# Minibinder variants against an Auritidibacter WGR domain protein

The target is a WGR domain-containing protein from Auritidibacter, possibly just one domain of it.

Target sequence: MLTVSIIRAYFCPEDSTRPTHYREAWWDEDQHEFVVHYGKVGATGVDTAEKLEDCAQAEALLSGFSQQCTEDGYQPIDPAEMEQLQITYTLRGTEPSDVESHQAQTLATLTTRELAWRGLGEADSPVLNAGAFTIAVATVHPGRSREIIPTVVKAAGVQASKVTVRKTNA

Starting binder: MKRRRFIRYNLMKYGLHPSVIVIIFLKLAELFAQMDDDEDVTDEEIQAIAEQYGEELKPLNEELQAQ

The site spans several strands and a neighbouring helix. The binder's N-terminal loop pairs with the target strand at D47 to A49, while its first helix lies across target F34, V36, Y38, L61 and F65. Nothing here is measured: all structures and effects on binding are model predictions. Each round is compared with the parent, the best design so far.

## Round 1: positions 6 and 30

F to R at position 6 comes with E to A at position 30. In the loop, F6 rests on target D47 and A49; in the helix, E30 rests on target Y38. Computed binding goes down sharply. The variant has no reliable pose, and neither change can be blamed alone.

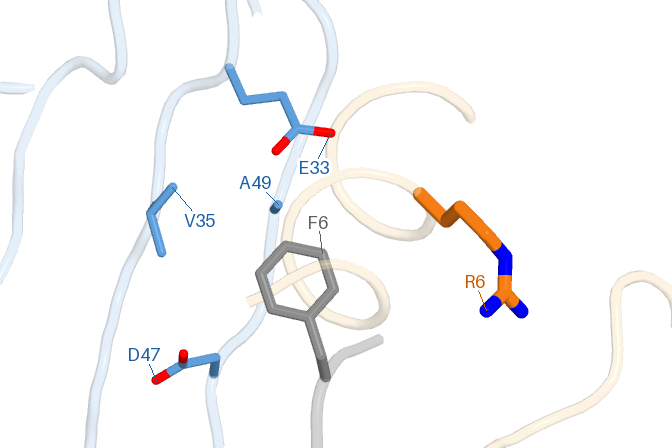
F to R at position 6, overlaid on the parent's pose, with the old side chain gray, the new orange, and target E33, V35, D47 and A49 blue. Throughout, dashed lines are the polar contacts of just the one model drawn; the description keeps to bonds found in a majority of the models.

## Round 2: position 29

A to G at position 29 removes a helix methyl group that touches target Y38. This is expected to hurt. The model cannot place the variant with confidence, but glycine plausibly costs both packing and helix stability.

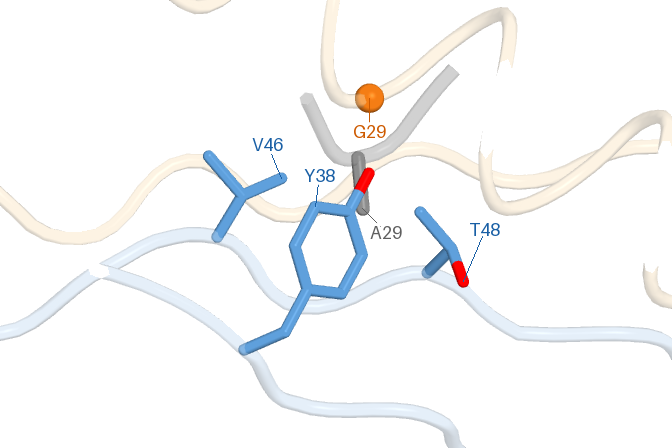
A to G at position 29, with target Y38, V46 and T48.

## Round 3: positions 6 and 10

F to R at position 6 is now paired with N to F at position 10. Binder F6 lies against target D47 and A49, and the backbone of N10 hydrogen-bonds to target E50. Computed binding goes up sharply, and this variant becomes the parent.

R6 forms salt bridges with target D28, E33 and D47 and contacts V35 and A49, while F10 only grazes E50. A positive charge among three acids is the likeliest explanation, though neither change is tested alone.

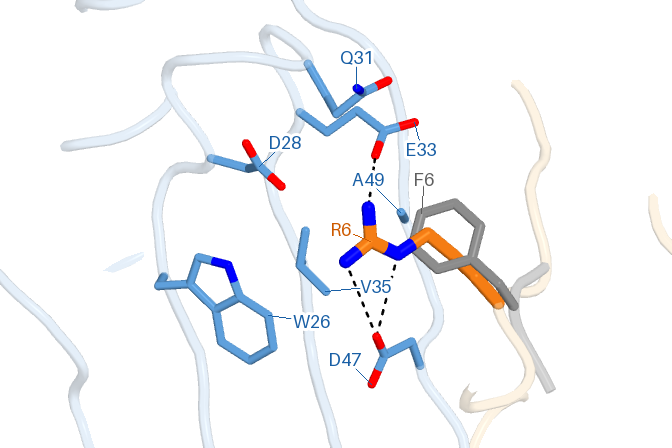
F to R at position 6, with target D28, E33, V35 and D47.

## Round 4: position 9

The change is Y to K at position 9. This loop tyrosine contacts and hydrogen-bonds to target T48, and its backbone pairs with A49. Lysine is expected to hurt badly. No dependable pose emerges; a flexible, charged side chain may suit this strand pairing poorly.

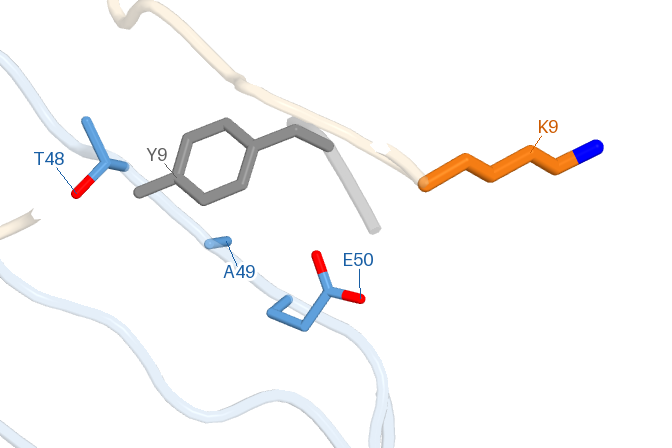
Y to K at position 9, with target T48, A49 and E50.

## Round 5: position 8

R to L at position 8 replaces a loop arginine salt-bridged to target E33. Computed binding goes down steeply. L8 makes a backbone hydrogen bond to target A49, but the bridge is gone, and binder R6 loses its bridges to target D28 and D47. The two arginines may work together on this acidic patch.

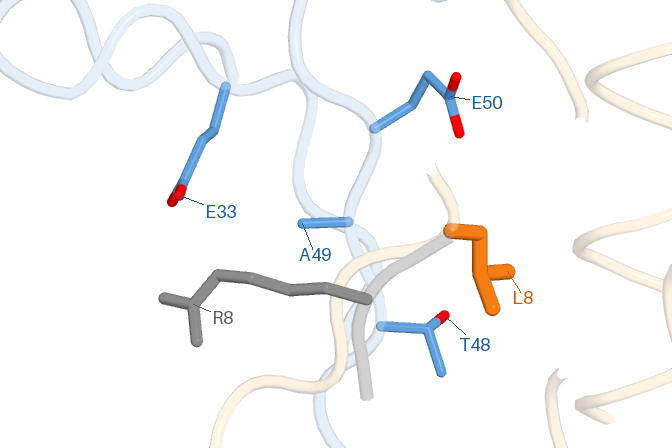
R to L at position 8, with target E33 and A49.

## Round 6: positions 30 and 32

The helix takes E to A at position 30 and F to L at position 32. In the parent, E30 bridges to target R23 and touches target Y38, while F32 covers target V46. The pair is expected to hurt greatly. With no trustworthy pose, the missing charge and the missing ring both remain possible causes.

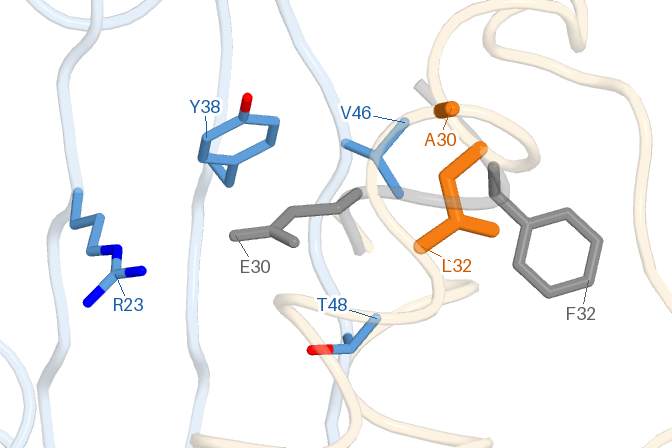
E to A at position 30 and F to L at position 32, on the parent's pose, with target R23, Y38 and V46.

## Round 7: positions 10 and 29

F to H at position 10 accompanies A to L at position 29. F10 brushes target E50, and A29 lightly meets target Y38, V46 and T48. Computed binding holds about level, so the parent stays.

H10 has no lasting contact, while L29 reaches target R23, V36, Y38 and F65 in a different pose. The binder may shift to fit the larger side chain, with no net gain.

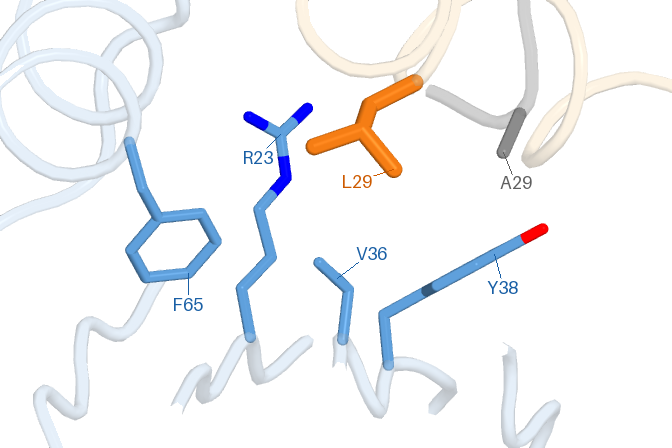
A to L at position 29, with the parent overlaid on the new pose beside target R23, V36, Y38 and F65.

## Round 8: positions 4 and 6

This round makes R to H at position 4 and R to G at position 6. R4 bridges to target D47 and touches H37 and W117; R6 bridges to target D28, E33 and D47. Computed binding goes far down. The pose is uncertain, but taking two positive charges away from an acidic surface is a likely cause.

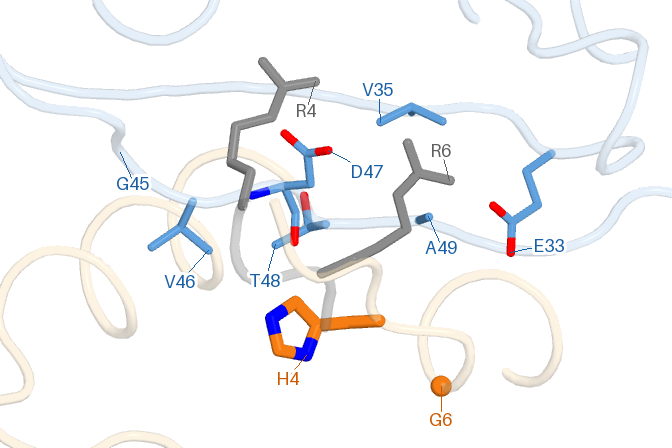
R to H at position 4 and R to G at position 6, on the parent's pose, with target E33, V35 and D47.

## Round 9: position 30

E to N at position 30 alters only the glutamate that meets target R23 and Y38. It is expected to hurt severely, and no reliable pose results. Asparagine is shorter, neutral and less suited to a helix. Both alanine variants at this position also fare poorly, which suggests that the acid matters.

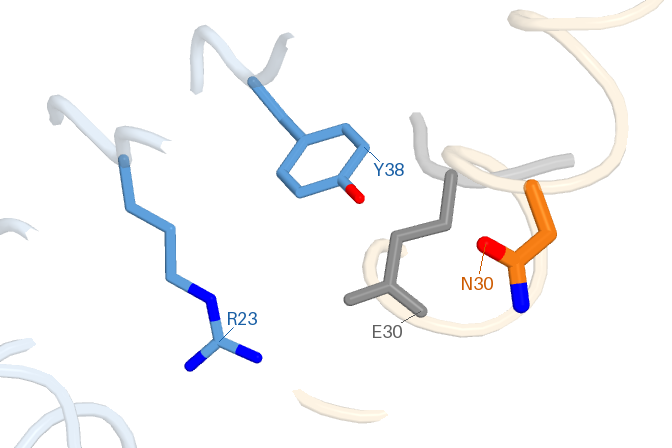
E to N at position 30, on the parent's pose, with target R23 and Y38.

## Round 10: position 38

D to Y at position 38 changes a binder loop residue with no stable target contact. Computed binding goes up, and the change is carried forward. The tyrosine settles on target V46, and binder I7 gains contact with target T48. The ring probably covers the valine's nonpolar surface as aspartate cannot.

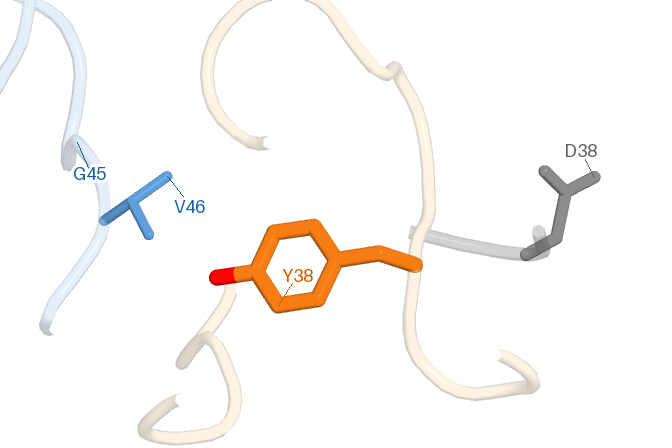
D to Y at position 38, with the parent overlaid on the new pose beside target G45 and V46.

## Round 11: positions 12 and 25

M to S at position 12 joins F to I at position 25. Loop residue M12 touches target E50, L52 and Q57; helix residue F25 sits on target F34, V36 and T48 to E50. Computed binding is essentially unchanged, and the parent is retained.

S12 hydrogen-bonds to the backbone of target K51, as does binder Y9, and I25 fills much the same site as F25. New loop contacts may offset the helix contacts lost with target L61, Q68 and V36.

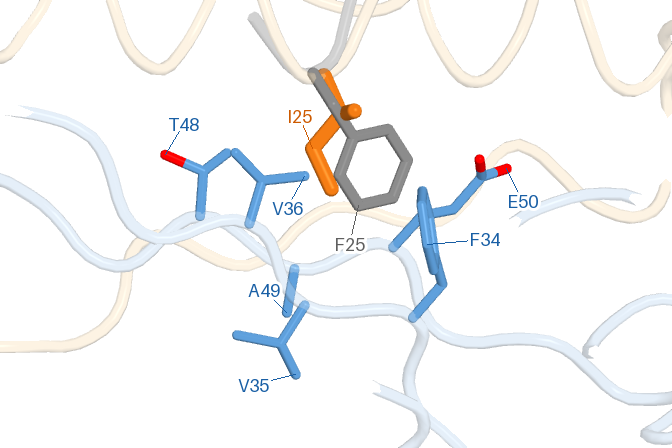
F to I at position 25, with target F34, V35, V36 and A49.

## Round 12: positions 2 and 9

The loop takes K to E at position 2 and Y to R at position 9. K2 skims target W117, while Y9 leans on target T48 and pairs with A49. Together they are expected to hurt substantially.

R9 keeps only the backbone bond, and E2 makes faint contacts with target T44, W117 and R118. As with lysine, positive charge at position 9 may be unfavorable, though the charge reversal at position 2 could contribute.

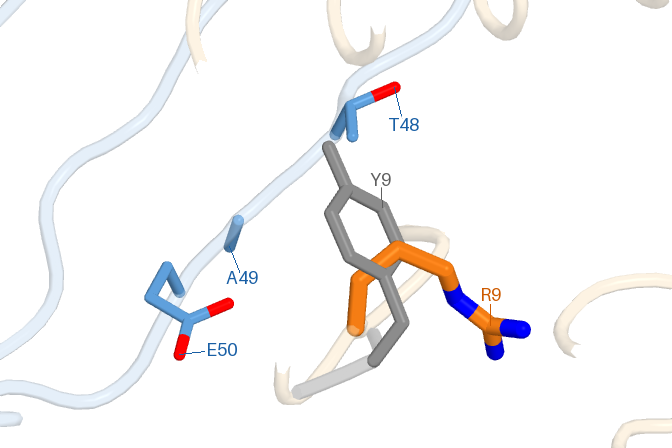
Y to R at position 9, with target T48, A49 and E50.

## Round 13: position 9

Y to V at position 9 replaces the same ring on target T48. This is expected to help, and valine enters the parent. V9 keeps the backbone bond to target A49, and binder P18 gains contact with target L61. The contacts explain little, but valine's preference for an extended backbone may steady the strand pairing better than tyrosine, lysine or arginine.

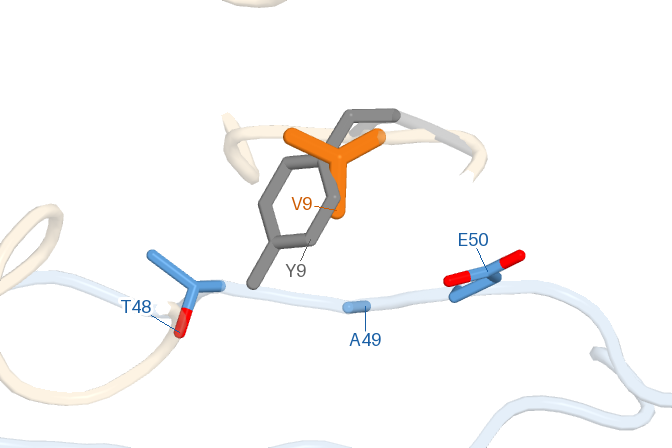
Y to V at position 9, with target T48, A49 and E50.

## Round 14: positions 1 and 3

M to H at position 1 comes with R to W at position 3. M1 nestles against target E114, T151 and V152; R3 bridges to target D47 and lies on W117. Computed binding goes down heavily. Neither new residue holds a steady contact, so the tip of the loop appears to lose its anchoring, through either change or both.

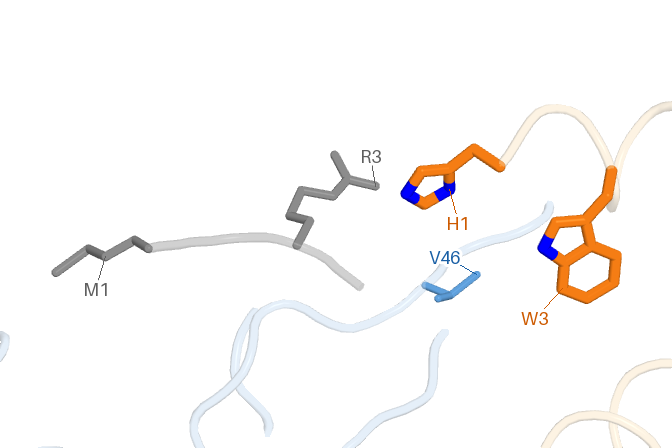
M to H at position 1 and R to W at position 3, with the parent overlaid on the new pose beside target V46.

## Round 15: position 1

M to W at position 1 enlarges the residue on target E114, T151 and V152. Computed binding barely moves, and methionine stays. Tryptophan touches the same residues, suggesting that either large hydrophobic side chain can serve.

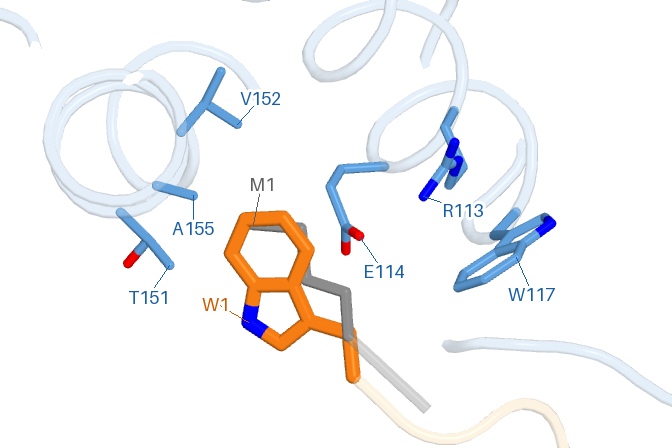
M to W at position 1, with target E114, W117, T151 and V152.

## Round 16: positions 11 and 38

The changes are L to R at position 11 and Y to F at position 38, both in loops. The backbone of L11 bonds to target E50, and binder Y38 rests on target V46. The combination is expected to hurt and is not kept.

Both contacts survive, but binder M12 loses its packing against target E50, L52 and Q57. The arginine may disturb its neighbour, although an effect of the missing tyrosine hydroxyl cannot be excluded.

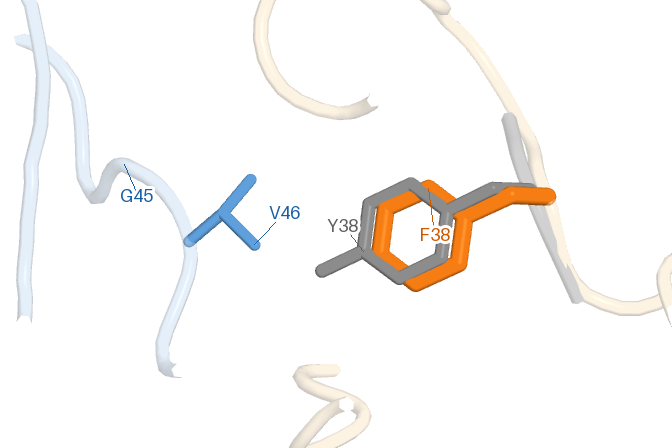
Y to F at position 38, with target G45 and V46.

## What the target wants

The best design comes from round 13, with predicted binding far above that of the start. It carries F to R at position 6, Y to V at position 9, N to F at position 10 and D to Y at position 38.

Final binder: MKRRRRIRVFLMKYGLHPSVIVIIFLKLAELFAQMDDYEDVTDEEIQAIAEQYGEELKPLNEELQAQ

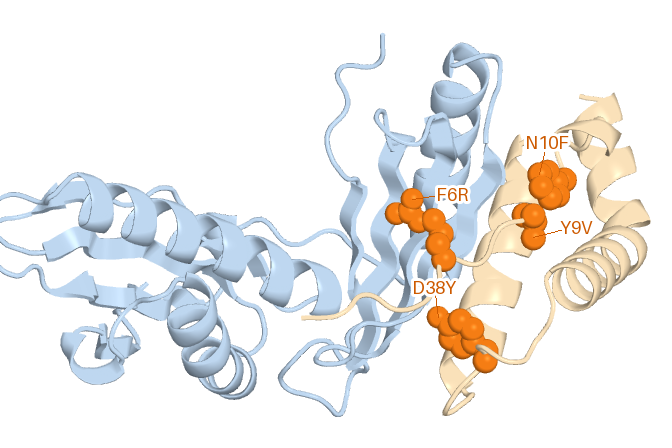
The final complex, with the target pale blue, the binder pale orange and side chains that differ from the start as orange spheres.

The predictions favor an extended loop that pairs with the target strand and offers arginines at binder positions 3, 6 and 8 to the acidic patch of target D28, E33 and D47. They also favor a large hydrophobic residue at position 1, valine at 9 and glutamate at 30, facing target R23. Nonpolar helix residues at binder positions 18, 21, 22, 25 and 26 cover the target's hydrophobic surface, and rings at 32 and 38 cover target V46.

The predictions weigh against removing the loop arginines, neutralizing position 30, placing glycine at 29, or adding positive charge at 9 and possibly 11. Charge appears most useful where the target offers an opposite partner.